# Designing a minibinder for the Hca operon transcriptional activator

The target is the Hca operon transcriptional activator from Clostridia.

Target sequence: MITEKDMQYVLTIANYGNLTKAANALFLSQPALSIHLKQLETSLGIQLFERKGRRMILTYAGEEFVKSARDITMKCFELEDRMIDIGKNVAVKLRIGYMVRQVESLFPSVMTAFNRLYPQSVVYAIDGHLSDHEEQLLAGDLDMFFGYNSVSNTRLSYETIYEDCLVAILPKSHPAVSFAESKESCIYPWLDLAHVRKERIILQHSNQSIRQLEEDALFYADVLPELTYKISSIDAGIRLAEQGYGIAFTLNSYLTSMKLSPDSVVLQVGDPDMRIPFSAAFRKEDENRKELKEWIRLTKELVSRQ

Starting binder sequence: MSLRAAVESGQSHIIHPVAMDAVEEDGEDPRAVARELRALLNEARRAGTMEPRNLRVVGNFVDQFEKWARRQ

Predicted starting complex, target first:
């Protein structure tokens, strides 16, 4: 049976890469740690480390052991935190799911405002994919999540925080800028992407959520790009577009956290009526939970000031 | 996800990959998919359950998908 001590020792050896240093960190002699590791490896029937001189190098099995041991150790820490919270009589505890970008832009400000109103509250931000958050919410492992929740689940309620739109970034000097037109349904001048059909189109990879928005905007305009460049960083793609390498896309909400070149313009693209709701999702039975309503209110208030 | 559920979202970027998967992954006739999308749009219009803006977005997508399907 793998023990907590076994995991602690293996993780410490992996961290230092050296038995003597790891033993010192554990307040053990090097021979004692070495014997323990050997006994563990014998019990498992597999080596977790290879020795190269004084260095300890993880085997494939060692890498798998470390990966799982980190997860288990984190779960033990979470349990201890829950017991401490219960002992301190924590009144409100929330687990709120965010996408990676929104955890940086929304959570800190809302959390500090919420904590002033509910000083005995503890709120955890859980980042991850939207599909994972839906499963976690239905299982009771989350209280709420935020995202571009466009497909309704009948067991959930949704509250729209803001409506986003897809935009293109171009240099002011780009000839296509002259074709942009004002539309009542758009916040920015609107560009028919047909005018940039021959330009290099900078796209996100197919496994990124913004890629579907980019493809839909091109489809609306009946554009099959002649030249493409794929990049994982939205911000880097925008910098390339500012330097004239091509046309890059982003969401309007992402612009609040970045500085565009003064020589760049923002043009709305795709269907001019298209809105991309960013919303809170929560279980229908929690529709009247006051702490969730307050978190949503504070989030809306933050977004309205931006 | 079904074509019906995608249309009910009122968002073309949700409908688009579902419609293309029906053609490319499931091997359905592009024109038959286009007809189903049109029927679903007409049903939503009659039911009055979708906001007028979203009906326009879905309508524009169906128009473009029909055009694309004819070229296949």
């Amino acid at each position: 049976m793998i023990t907590e001590k076994d995991m602690q020792y293996v993780l410490t050896i992996a961290n230092y890469g050296n038995l003597t240093k790891a033993a010192n960190a554990l307040f053990l002699s090097q021979p004692a740690l070495s014997i323990h590791l050997k006994q563990l490896e014998t019990s498992l029937g597999i080596q977790l480390f290879e020795r190269k001189g004084r260095r300890m190098i993880l085997t494939y099995a060692g890498e798998e052991f470390v990966k799982s041991a980190r997860d288990i150790t984190m779960k033990c820490f979470e349990l201890e935190d829950r017991m401490i919270d219960i002992g301190k009589n924590v009144a409100v505890k929330l687990r709120i799911g965010y996408m990676v970008r929104q955890v940086e832009s929304l959570f800190p400000s809302v959390m500090t405002a919420f904590n002033r109103l509910y000083p005995q509250s503890v709120v955890y931000a859980i980042d991850g994919h939207l599909s994972d958050h839906e499963e976690q919410l239905l299982a009771g492992d989350l209280d709420m999540f935020f995202g571009y929740n466009s497909v309704s689940n009948t067991r959930l309620s949704y509250e729209t925080i803001y409506e986003d739109c897809l935009v293109a970034i171009l240099p002011k000097s780009h000839p296509a800028v002259s074709f942009a037109e004002s539309k009542e349904s758009c916040i920015y001048p609107w560009l028919d992407l047909a005018h940039v059909r021959k330009e290099r189109i900078i796209l996100q990879h197919s496994n990124q959520s913004i890629r579907q928005l980019e493809e839909d905007a091109l489809f609306y305009a009946d554009v099959l790009p002649e030249l493409t460049y794929k990049i994982s960083s939205i911000d880097a793609g925008i910098r390339l577009a500012e330097q004239g390498y091509g046309i890059a896309f982003t969401l309007n909400s992402y612009l609040t956290s970045m500085k565009l070149s003064p020589d760049s313009v923002v043009l709305q693209v795709g269907d001019p009526d298209m809105r991309i709701p960013f919303s809170a999702a929560f279980r229908k039975e929690d529709e009247n939970r006051k702490e969730l309503k307050e978190w949503i209110r504070l989030t809306k208030e933050l977004v309205s000031r931006q | 996800m079904s074509l019906r559920a995608a249309v009910e979202s009122g968002q073309s970027h949700i409908i688009h990959p579902v419609a293309m998967d029906a053609v490319e992954e499931d091997g359905e006739d592009p024109r038959a998919v286009a007809r189903e999308l049109r029927a679903l749009l007409n049903e939503a219009r009659r039911a009055g359950t979708m906001e007028p803006r979203n009906l326009r977005v879905v309508g524009n997508f169906v128009d473009q998908f029909e055009k694309w399907a004819r070229r296949q």

All structures and changes in binding described here are computed predictions, not measurements.

## Helix 4 and helix 2

The first variant carries N60R in binder helix 4, where N60 rests against target Y220 and hydrogen-bonds to target D271. Modelled in complex with the target, it appears to be a stronger binder than the starting design. R60 keeps the packing and forms salt bridges with target D271 and D273, suggesting that a long, positive side chain suits this acidic loop. The variant becomes the incumbent, the best design so far, on which further mutations are made and judged.

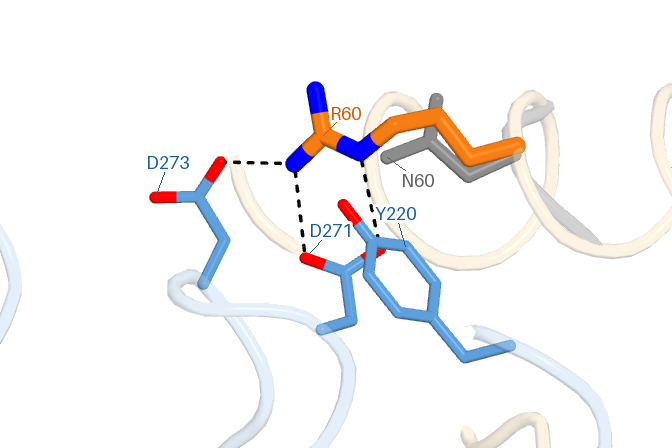
N60R is shown with the old side chain in gray, the new one in orange, and target Y220, D271 and D273 in blue. Here and below, any dashes link polar atoms that lie close in one sampled model; the text follows the consensus of the predictions, so the two can differ.

The next variant combines Q11I, R53S and R56H. Binder Q11, in a loop, touches target P277. On helix 4, R53 pairs with target E163 and lies against target D273 and R275, while R56 pairs with D273. The prediction is a much worse binder, and the incumbent stays. No reliable bound arrangement emerges. Loss of the arginine salt bridges is a plausible cause, but the mutations cannot be judged separately.

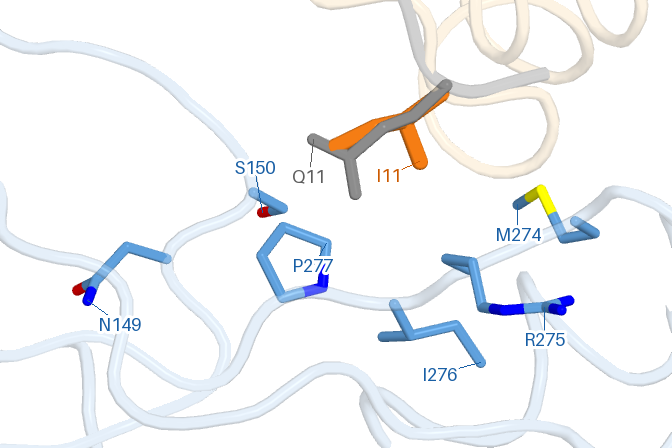
Q11I is overlaid on the incumbent's pose near target M274 and P277.

S2T, P17A and E24K come together. Binder P17, in helix 2, touches target Q212, whereas S2 and E24 have no steady target contact. With these mutations, the design is expected to bind better. A17 still meets Q212, and T2 and K24 make no steady contact. Nearby, the backbone of binder H13 gains hydrogen bonds to target Q212 and D216, and binder Q11 regains a contact with target M274. Removing proline may let the helix settle more favorably, although no mutation is isolated. All three join N60R in the new incumbent.

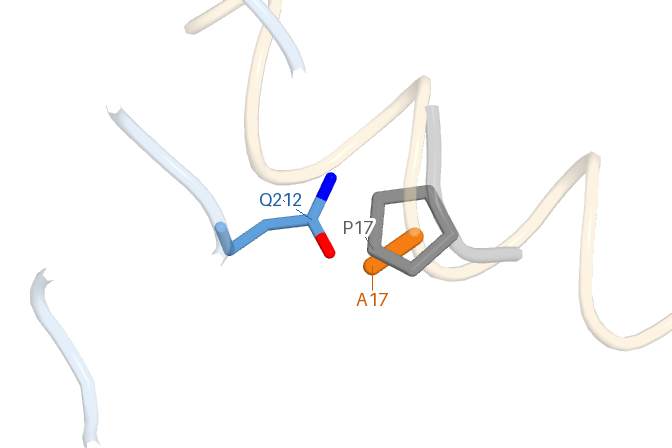
P17A is shown beside target Q212.

H13D alters a helix 2 residue that nestles against target Q212, L213, D216 and M274. The result is a large predicted loss of affinity, and the mutation is discarded. The binder can no longer be placed with confidence. Aspartate probably gives up the ring's packing while bringing a negative charge close to target D216.

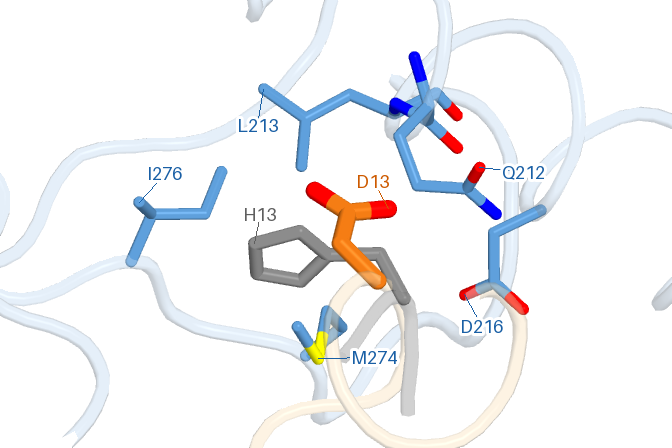
H13D is overlaid on the incumbent's pose among target Q212, L213, D216, M274 and I276.

Another variant joins I14L, R53H and R56D. Binder I14 touches target S150, and the arginines pair with target E163 and D273, respectively. As modelled, this seems a far weaker binder, so the incumbent stands. There is no dependable complex to inspect, but binder D56 would plausibly repel the aspartate that arginine attracts. The other mutations may also contribute.

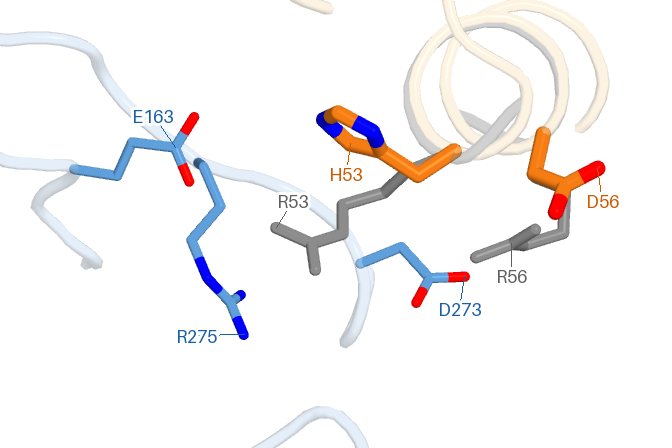
R53H and R56D are overlaid on the incumbent's pose near target E163, D273 and R275.

## Helix 1 and the target loop around S150

S9D changes a serine in binder helix 1 that only grazes target S150. The variant is predicted to be a much worse binder and is set aside. Its position on the target is uncertain. So slight an original contact does not explain the result, though added negative charge may be unfavorable near a largely acidic site.

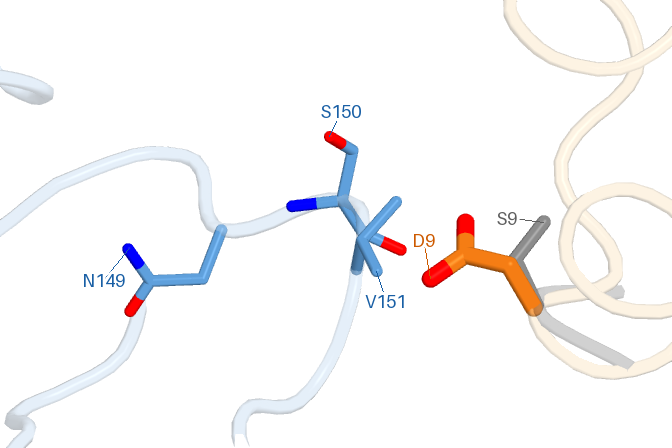
S9D is overlaid on the incumbent's pose beside target N149, S150 and V151.

S9Q replaces the same serine, next to target S150, with a neutral amide. If this mutation is made, the design is expected to bind about equally well, and the incumbent keeps S9. Q9 lies against target S150 and V151 and hydrogen-bonds to the V151 backbone, while binder M1 loses its contact with V151. Since a larger residue fits, aspartate's charge is a likelier problem than its size.

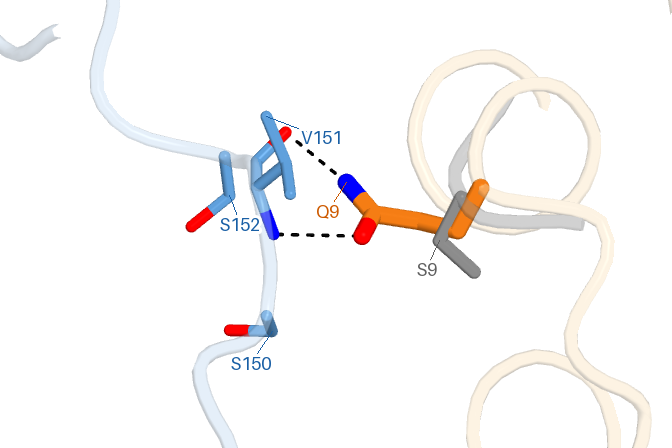
S9Q is shown with target S150, V151 and S152.

## The target helix from Q212 to Y220

F65Y adds a hydroxyl to a ring on binder helix 4 that contacts target F219. Predicted affinity is about level, and the mutation is not kept. Y65 still meets F219, which suggests that the ring matters more than the hydroxyl. Elsewhere, binder Q64 gains packing against target D222, and binder H16 loses a hydrogen bond to target D216.

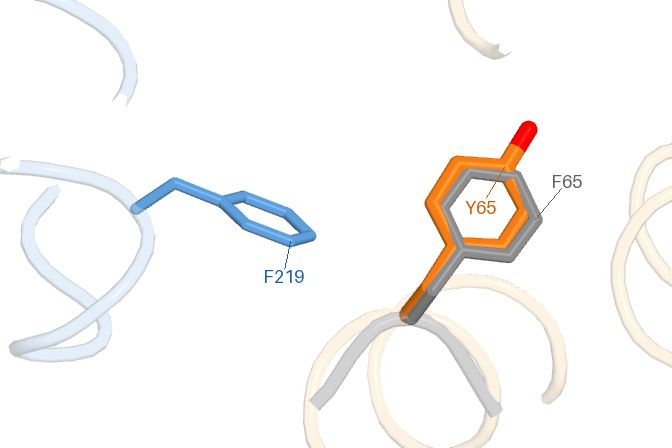
F65Y is shown beside target F219.

A17Y places a large ring where the binder's alanine touches target Q212. In the modelled complex, the variant seems no different as a binder, so A17 stays. Y17 also touches Q212, but hydrogen bonds from binder H13 to Q212 and from binder H16 to target Q212 and D216 disappear. Any benefit from the added bulk may be offset by these losses.

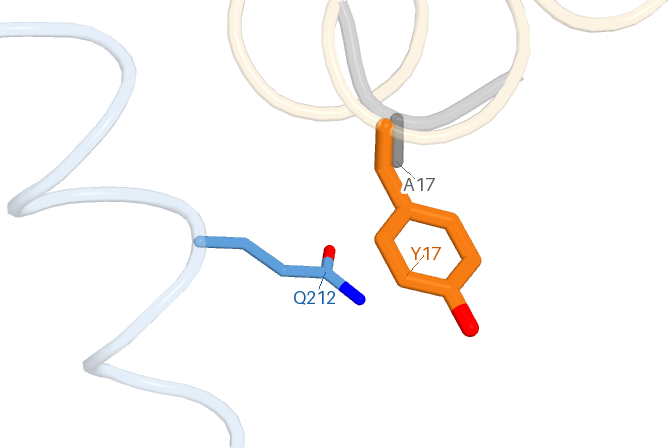
A17Y is shown beside target Q212.

A17N, F65Y and W68F are then combined. Binder A17 contacts target Q212, and the aromatic residues contact target F219. The change is predicted to be roughly neutral and is not carried forward. Each replacement keeps its partner, although binder H13 and H16 lose their hydrogen bonds to Q212. Target F219 apparently accepts more than one kind of aromatic neighbor.

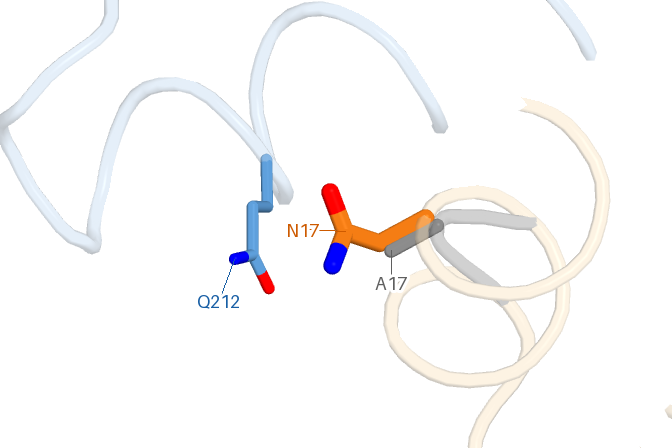
A17N is shown next to target Q212.

The next mutations are S12N, R56Q and Q64N. Binder S12 hydrogen-bonds to target D216, and R56 pairs with target D273. Binder Q64 lies against target F219 and hydrogen-bonds to its backbone and to target D222. With these changes, the design is expected to bind far worse, and the incumbent remains. No trustworthy pose is found. Glutamine cannot preserve the salt bridge, and the altered lengths at positions 12 and 64 may disrupt hydrogen bonds, but the individual effects are unresolved.

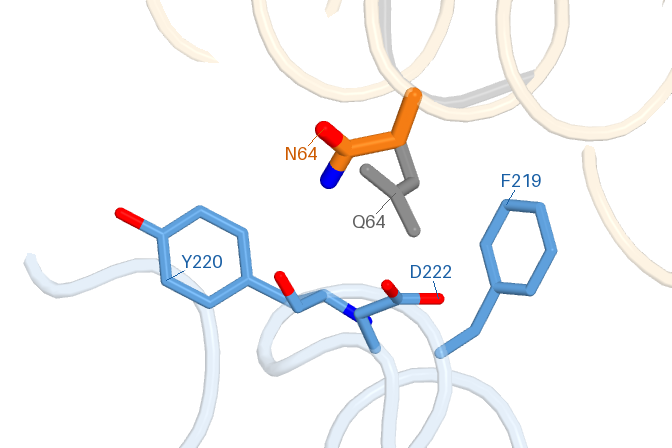
Q64N is overlaid on the incumbent's pose near target F219, Y220 and D222.

M1S, Q64I and R71Q change the same glutamine along with binder M1, which touches target V151, and binder R71, which forms a salt bridge with target D222. Computed affinity is essentially unchanged, and none is retained. I64 packs against target F219 and Y220, S1 and Q71 have no steady partners, and binder R60 loses its contact with Y220. Either the polar links to D222 are dispensable or the new hydrophobic packing compensates for them.

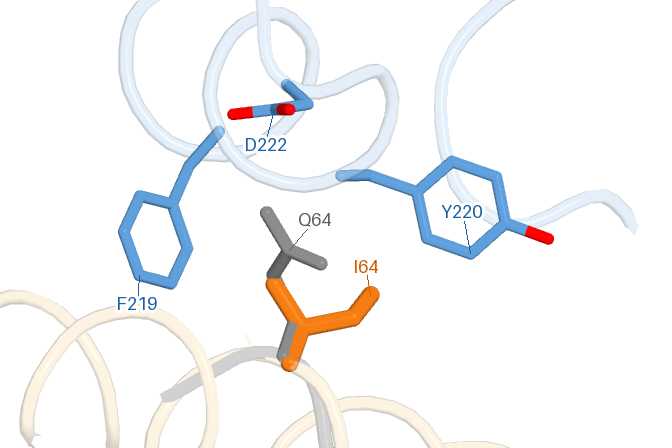
Q64I is shown with target F219, Y220 and D222.

F65W enlarges the binder phenylalanine lying against target F219. Modelled with the target, the variant appears to bind about as well as the incumbent, which stays. W65 maintains the contact, while binder M20 loses its own with F219. The larger ring may simply trade one packing interaction for another.

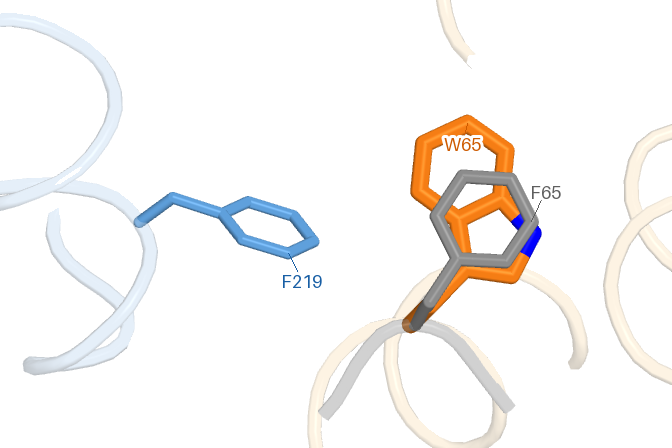
F65W is shown beside target F219.

## Around target D273 and V151

R53K, R56E and R71Q replace the binder arginines paired with target E163, D273 and D222, respectively. The prediction is a far poorer binder, and the variant is dropped. Its placement on the target is unreliable. Lysine preserves positive charge, and R71Q has appeared in a tolerated combination, so charge reversal at position 56 is the leading suspect, though it is not tested alone.

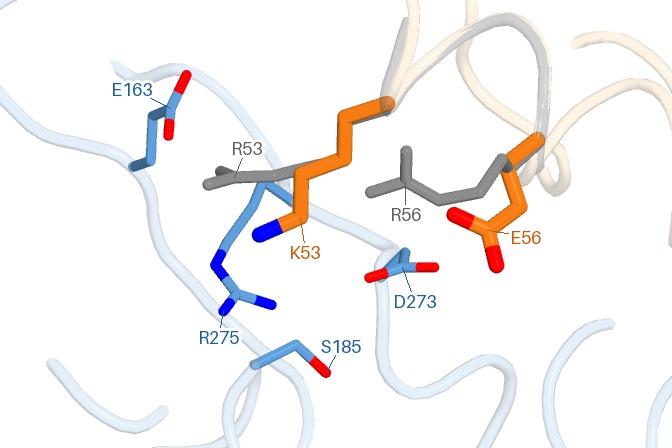
R53K and R56E are overlaid on the incumbent's pose near target E163, D273 and R275.

M1A shortens the binder's first residue, which rests on target V151. If this mutation is made, predicted binding stays about the same, and the incumbent keeps M1. A1 still reaches V151, while binder Q64 gains packing and binder K67 a salt bridge with target D222. The long methionine side chain seems unnecessary.

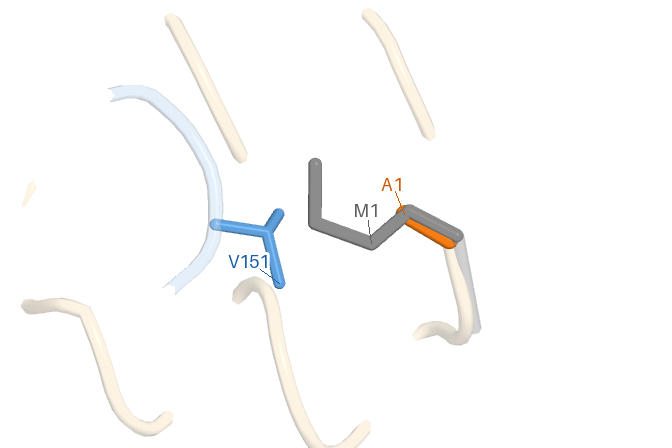
M1A is shown beside target V151.

## The interface as a whole

The best design carries S2T, P17A, E24K and N60R. It is predicted to bind far better than the starting design, and its interface is modelled with confidence.

Final binder sequence: MTLRAAVESGQSHIIHAVAMDAVKEDGEDPRAVARELRALLNEARRAGTMEPRNLRVVGRFVDQFEKWARRQ

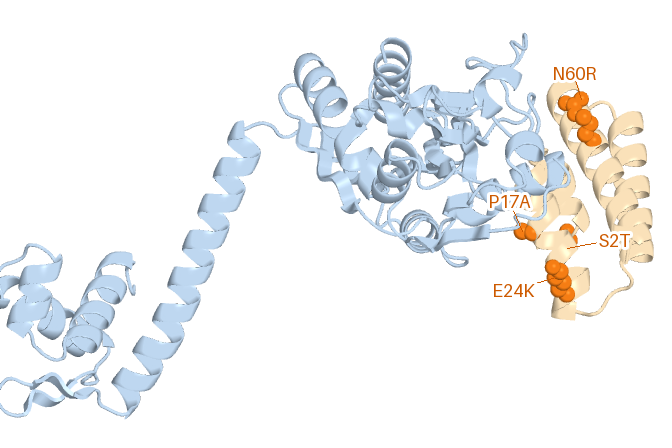
The final complex is shown with the target in pale blue, the binder in pale orange, and side chains that differ from the start as orange spheres.

The predictions favor long, positive side chains on binder helix 4 facing target E163, D271 and D273. The evidence is most direct for R60. R53 and R56 also seem worth preserving: every variant lacking R56 fares much worse, although each carries other mutations.

On binder helix 2, they favor histidine over aspartate at position 13, against target Q212, L213, D216 and M274. Alanine suffices at position 17, where larger residues bring no predicted gain. Around target F219, the binder presents a hydrophobic cluster of M20, F61, F65 and W68, and the aromatic exchanges tried at 65 and 68 are tolerated. Binder positions 1, 64 and 71 also allow some variation.

The predictions disfavor acidic residues at binder positions 9 and 13, and combinations that remove or reverse the positive charge at position 56.